# Substitutions in a nanobody directed at the ribosomal silencing factor RsfS

RsfS is a bacterial protein that keeps the ribosomal subunits from joining. The site examined here comprised a largely nonpolar strand surface with neighbouring helices and loops.

Target sequence: MAADAATSSAKQAPEKDPGTSEELLARIVGFLEEEKAEELVQIDLRGRSQIADYMVVCSGRSTRQVTALAEKLSDTIKQDFGRFSKMEGKAQGDWVLLDTGDVVVHIFRPEVREFYQLEKMWLPGGTAELD

Starting nanobody (VHH) sequence: EVQLVESGGGVVQPGGSLRLSCAASGFTLSNALMAWYRQAAGIERELIASINNEDNTNYVDSVKGRFTISRDNSENTMYLQMNSLRAEDTGLYYCARINAVTLLPEYWGQGTLVTVSS

Backbone model:
Amino acid sequence: MAADAATSSAKQAPEKDPGTSEELLARIVGFLEEEKAEELVQIDLRGRSQIADYMVVCSGRSTRQVTALAEKLSDTIKQDFGRFSKMEGKAQGDWVLLDTGDVVVHIFRPEVREFYQLEKMWLPGGTAELD
Amino acid sequence: EVQLVESGGGVVQPGGSLRLSCAASGFTLSNALMAWYRQAAGIERELIASINNEDNTNYVDSVKGRFTISRDNSENTMYLQMNSLRAEDTGLYYCARINAVTLLPEYWGQGTLVTVSS
């Protein structure tokens, strides 16, 4: 019986819809592409990690761009989904983590991205965190 | 429970060497993304070296060529070999386990003090 879910959703939801993780991912990727983030990579974490459903990795050409991308993306996600994001690394600007809950976004200067090689650990053929 | 215990800090003259150890328990160190951080007085902890689950290593420019991160999986221990030490290397050295999704430290050791002075 599906009446409860439809009734609750349609009835009184004056706050913004937080969206599915796939809707959130699509908005994040679209924003980053529109704002000229470089070397964008999307990683599906479902079934591999409990921390998030997806991870997005991209590069900025300067510390200023890295910081601006993170700030603008955080504002966009709050405005469109009512989600508050956790941000780390903004003051230094060589790497910023934006944790939106279902999607974790890394915005790197290229040299810091090379330092971690994060996407290699999660892409096919990589060895991710094991117990 | 996860624990990290650093050792090997001390006082050394400029140009000298020290080897730091980070003994891990509660997890298999070879499966984790691990790092060394250092904290000079009045400064936030800074990442200086990392080693991932495939033994790929990375270093910040200020220590590259002088420091070597490594691990001994049979001892569940990570090391930092520090050569050609300089006064600016003085500080507390921490090992950390890094979350492989967020890249944020999730566990820290207590720190071991390194003092480089004549």

All structures and outcomes below are model predictions that were not verified by measurement. Residues are numbered sequentially along each chain, not by an antibody scheme.

In the starting design, the binder's CDR3 loop lay against the target's strands, while CDR1, CDR2 and the framework met the helical region around target Phe115 and Met121. Each candidate was made from and compared with the baseline, the best design at that point.

## A100P, V101L and L104R

In CDR3, Ala100 had made a backbone hydrogen bond to target Trp122, Val101 had occupied a nonpolar pocket, and Leu104 had touched target Glu88 and Leu97. With the three substitutions introduced, predicted affinity fell. No reliable complex emerged, so the loss could not be traced to any one change.

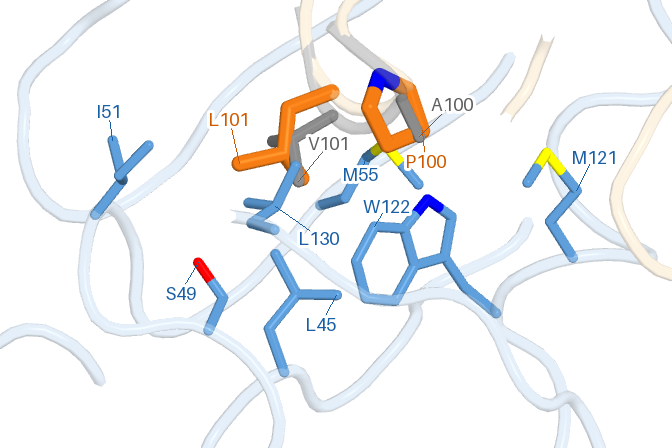
V101L and A100P near target Leu45, Ile51 and Trp122, with old side chains gray, new ones orange and target residues blue. In every panel, a dashed line is a polar contact in that particular model; some don't hold up in repeat predictions, and the text doesn't count them.

## N52F, N58A and V101L

In CDR2, Asn52 had grazed target Met121, and Asn58 had hydrogen-bonded to the backbone of target Phe115. Val101 had sat among target Leu45, Ile51, Val104 and Trp122. The model indicated greatly impaired binding. The binder could not be placed with confidence, leaving the cause unresolved.

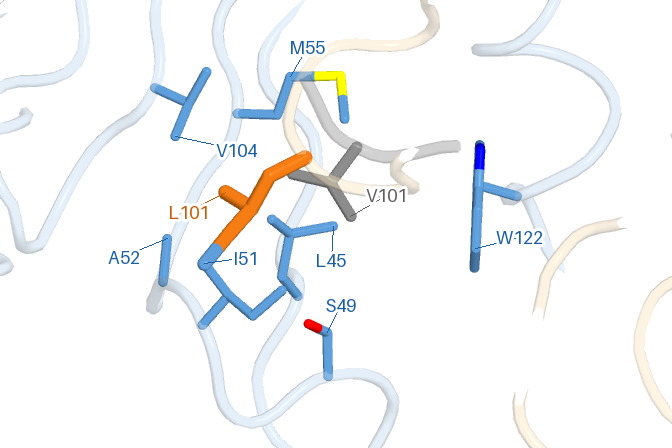
V101L with target Leu45, Ile51, Val104 and Trp122.

## N52F

This candidate changed only Asn52, the CDR2 residue in marginal contact with target Met121. The model expected binding to rise, and N52F was carried forward. Phe52 rested against Met121, although binder Leu104 lost contact with target Glu88. An aromatic ring probably suited the nonpolar methionine better than a small amide did.

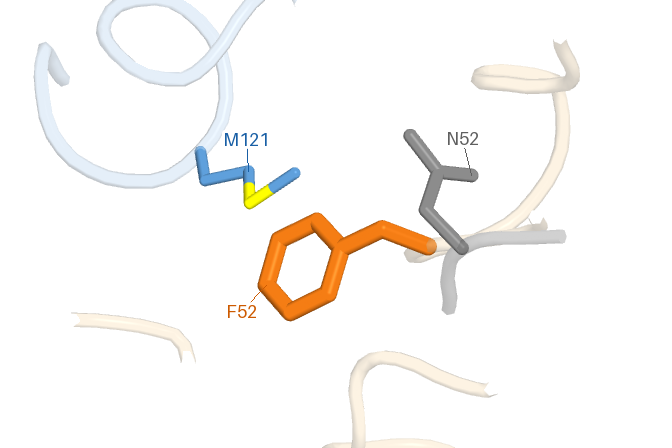
N52F beside target Met121.

## F52N, A100P and V101I

Binder Phe52 had contacted target Met121, Ala100 had lain against target Trp122, and Val101 had occupied the adjacent pocket. In this variant, predicted recognition of the target was poorer. Pro100 and Ile101 kept their predecessors' contacts, Asn52 still met Met121, and binder Leu104 gained target Trp95. Removal of the favourable ring was a plausible cause, although the CDR3 changes may have contributed.

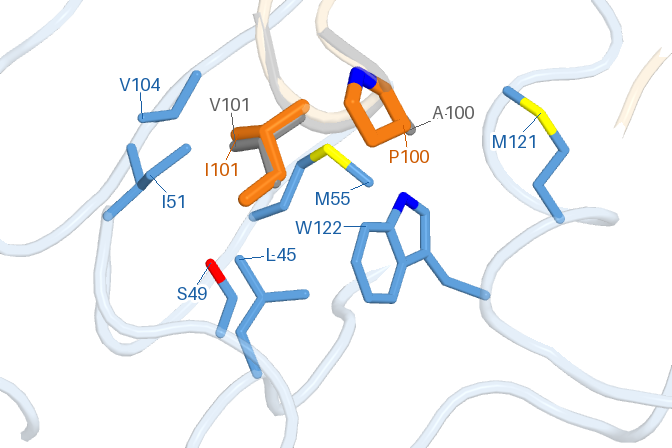
V101I and A100P with target Ile51, Val104, Met121 and Trp122.

## L104I

Leu104 in CDR3 had rested on target Leu97. The binder with L104I was predicted to bind about as avidly as the baseline, which was retained. Ile104 made the same contact, suggesting that this position tolerated a change in branching at constant size.

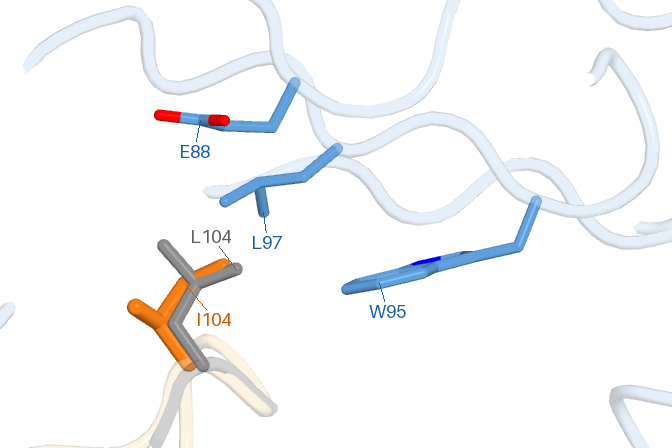
L104I near target Glu88, Trp95 and Leu97.

## F52Y, N58R and T102S

Binder Phe52 had touched target Met121, Asn58 had bonded to the target's Phe115 backbone, and Thr102 in CDR3 had leaned on target Leu97. With these substitutions, the modelled binder appeared to bind less avidly. Tyr52 kept its partner, while Arg58 exchanged the backbone bond for one to target Gln117 and approached target Lys120. Repulsion between these positive charges, or the faint contacts of the smaller Ser102, may have outweighed the new bond.

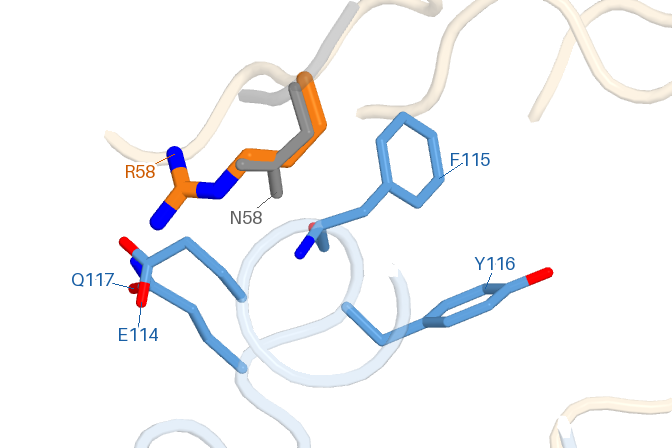
N58R alongside target Glu114, Phe115, Tyr116 and Gln117.

## V101Y

Val101 in CDR3 had nestled among target Leu45, Ile51, Val104 and Trp122, its backbone bonded to target His106. With V101Y introduced, computed affinity fell sharply. The model found no dependable binding arrangement, perhaps because tyrosine was too bulky for the pocket.

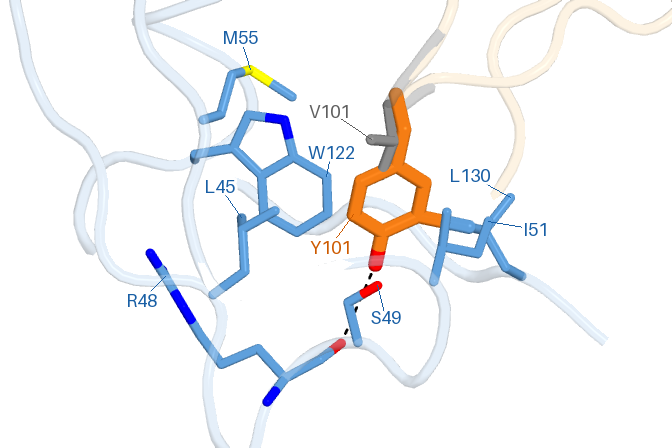
V101Y with target Leu45, Ile51, Met55 and Trp122.

## L104F

Binder Leu104, which had contacted target Leu97, was replaced with an aromatic residue. Model output pointed to impaired binding. Phe104 retained Leu97 and also reached target Glu88, so the contacts did not explain the decline. Given the tolerance of isoleucine, a compact aliphatic side chain may have fitted better.

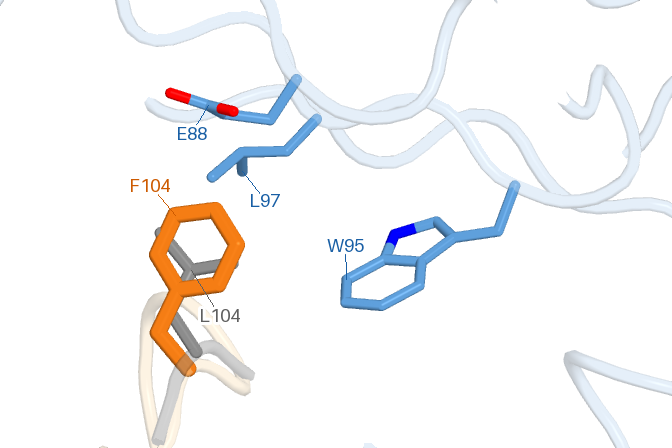
L104F beside target Glu88, Trp95 and Leu97.

## L33V, T102K and L103D

Leu33 in CDR1 had touched target Met121. In CDR3, Thr102 had met target Leu97, and Leu103 had sat among target Trp95, His106, Phe108, Tyr116 and Leu118. The model expected binding to fall steeply.

Val33 kept its contact, and Lys102 added a salt bridge to target Asp99. However, Asp103 retained only Trp95 and Leu118, and binder Leu47 lost target Tyr116. The cost of placing a carboxylate in an aromatic pocket was the likeliest explanation, though L103D was not tested alone.

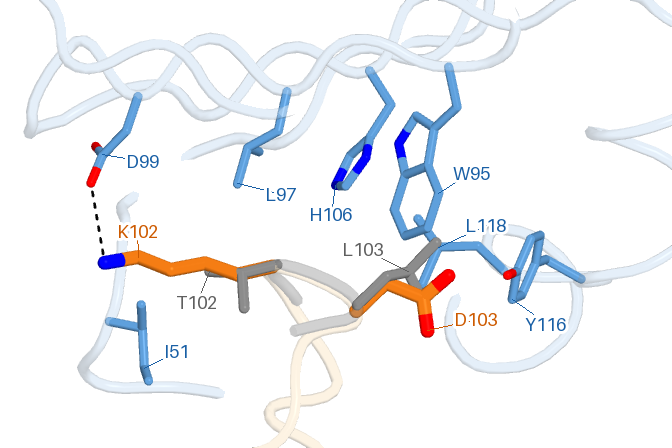
L103D and T102K with target Trp95, Leu97, Asp99 and Leu118.

## L103M

Binder Leu103, the occupant of that aromatic pocket, was exchanged for methionine. In the L103M variant, recognition was predicted to be poorer. Met103 kept most partners but lost target Phe108, and binder Asn58 lost its bond to target Phe115. The pocket seemed to favour leucine's branched shape as well as its nonpolar character.

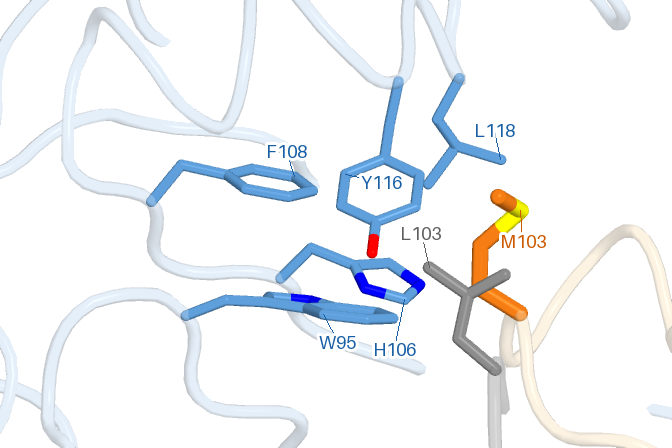
L103M among target Trp95, His106, Phe108, Tyr116 and Leu118.

## T102D

Thr102 in CDR3 had lain against target Leu97. The binder with T102D was expected to bind less avidly than the baseline. Asp102 preserved that contact, so no lost partner accounted for the result. A charged group may have been costly to strip of water beside a leucine.

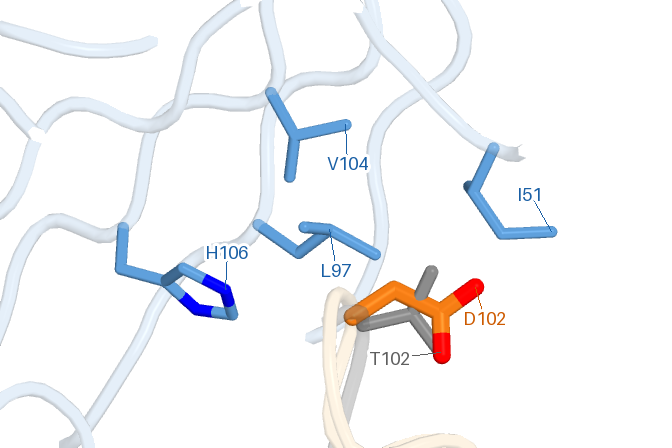
T102D near target Ile51, Leu97, Val104 and His106.

## N56I, N58G and V101L

In CDR2, Asn56 had only brushed target Tyr116, Gln117, Lys120 and Met121, while Asn58 had bonded to target Phe115. Val101 had occupied the pocket beside target Ile51. With these substitutions, the modelled binder appeared to bind more avidly, and all three were carried forward.

Ile56 settled against Gln117, Lys120 and Met121. Gly58 gave up the Phe115 bond, but the backbone of binder Thr57 gained one to Gln117. Leu101 exchanged target Leu45 and Trp122 for Met55 and Leu130, and binder Leu104 regained target Glu88. Glycine may have let CDR2 adjust around the added nonpolar surface of Ile56. No substitution was isolated, and V101L had also appeared in two poorer candidates, so the gain belonged to the combination.

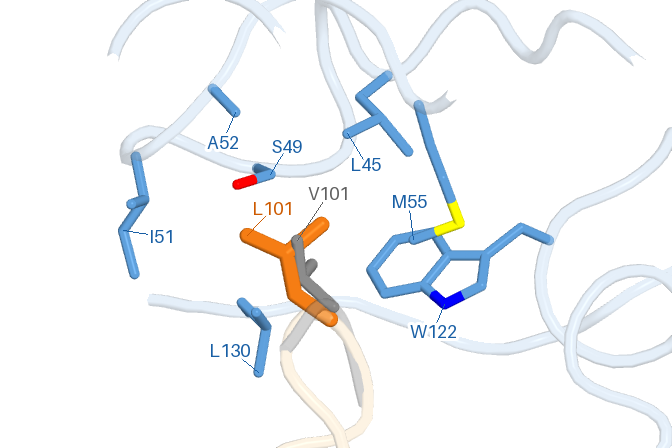
V101L with target Leu45, Ile51, Met55, Trp122 and Leu130.

## I56L

Ile56 in CDR2 had contacted target Gln117, Lys120 and Met121. With I56L introduced, predicted affinity dropped markedly. Leu56 touched the same residues, but the bond from binder Thr57 to Gln117 disappeared. Isoleucine branches closer to the backbone and may have held the loop in the shape that this bond required.

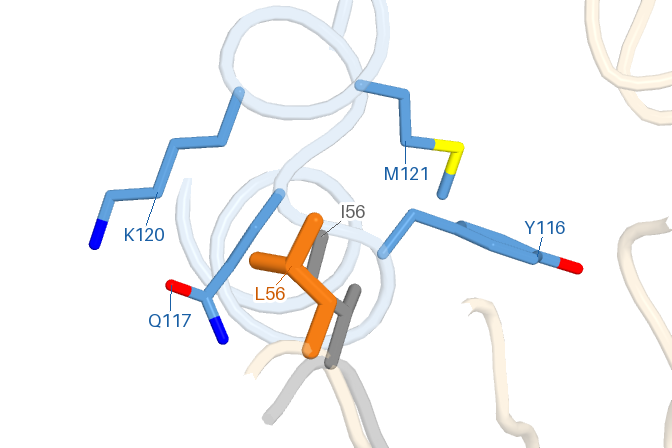
I56L beside target Tyr116, Gln117, Lys120 and Met121.

## F52P, T57N and G58A

In the baseline's CDR2, Phe52 had contacted target Met121, Thr127 and Ala128, Thr57 had bonded to target Gln117, and Gly58 had skimmed target Phe115. The model reported severely impaired binding. It gave no trustworthy complex to inspect, but losing the aromatic ring or restricting the backbone with proline and alanine could have disrupted the loop's fit.

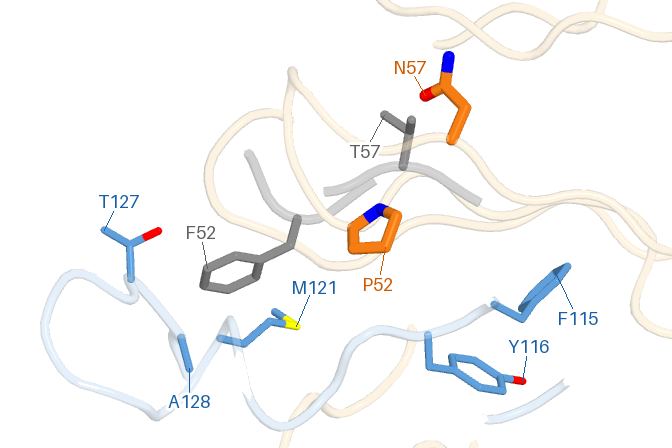
F52P and T57N with target Phe115, Met121, Thr127 and Ala128.

## F52N, G58N and L101V

These reversions left Ile56 as the only difference from the start. Binder Phe52 had covered target Met121, Gly58 had lain near target Phe115, and Leu101 had reached target Met55 and Leu130. The model expected binding to fall far below the baseline.

Asn58 and Val101 recovered their original contacts, but Asn52 held only Met121. Binder Ile56 lost target Gln117 and Lys120, and binder Ser50 lost Phe115. The fit of Ile56 therefore seemed to depend on the accompanying substitutions.

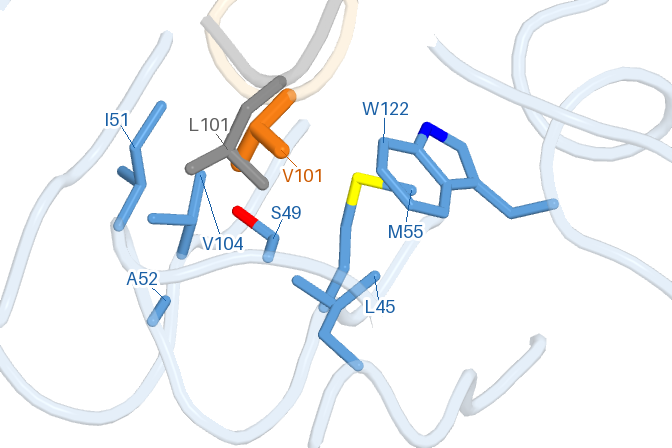
L101V with target Leu45, Ile51, Met55, Val104 and Trp122.

## The resulting design and the preferences of RsfS

The best design carried N52F, N56I, N58G and V101L. It was predicted to bind far better than the start, and its interface was modelled with confidence.

Final sequence: EVQLVESGGGVVQPGGSLRLSCAASGFTLSNALMAWYRQAAGIERELIASIFNEDITGYVDSVKGRFTISRDNSENTMYLQMNSLRAEDTGLYYCARINALTLLPEYWGQGTLVTVSS

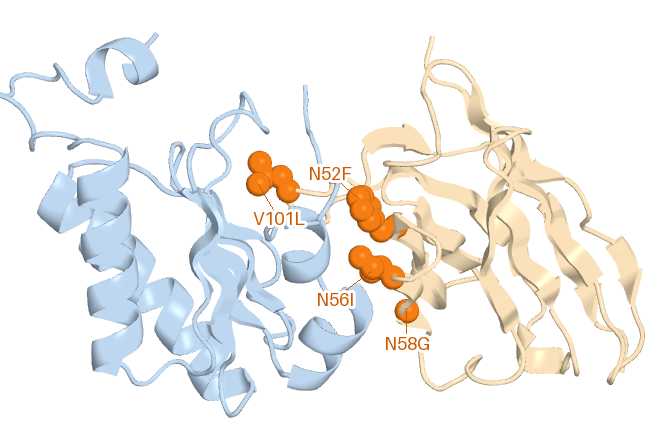
The whole final complex, with the target pale blue, the binder pale orange and side chains that differ from the start as orange spheres.

The predictions favoured closely fitting nonpolar side chains in CDR3: leucine at 103 for the aromatic pocket around target Phe108, and a modest aliphatic residue at 101 near target Ile51. Against target Leu97, they favoured threonine at binder position 102 and leucine or isoleucine at 104. Backbone bonds from binder positions 100 and 101 to target Trp122 and His106 accompanied this packing.

In CDR2, the model preferred Phe52 and Ile56 around target Met121, in combination with Gly58 and a backbone bond from Thr57 to target Gln117. Binder Leu33 also met Met121, while Leu47, Ser50 and Val60 covered target Phe115.

The predictions argued against tyrosine at 101, aspartate at 102, methionine at 103, phenylalanine at 104 and leucine at 56. Aspartate at 103 and proline at 52 also appeared unfavourable, although each was tested only alongside other substitutions.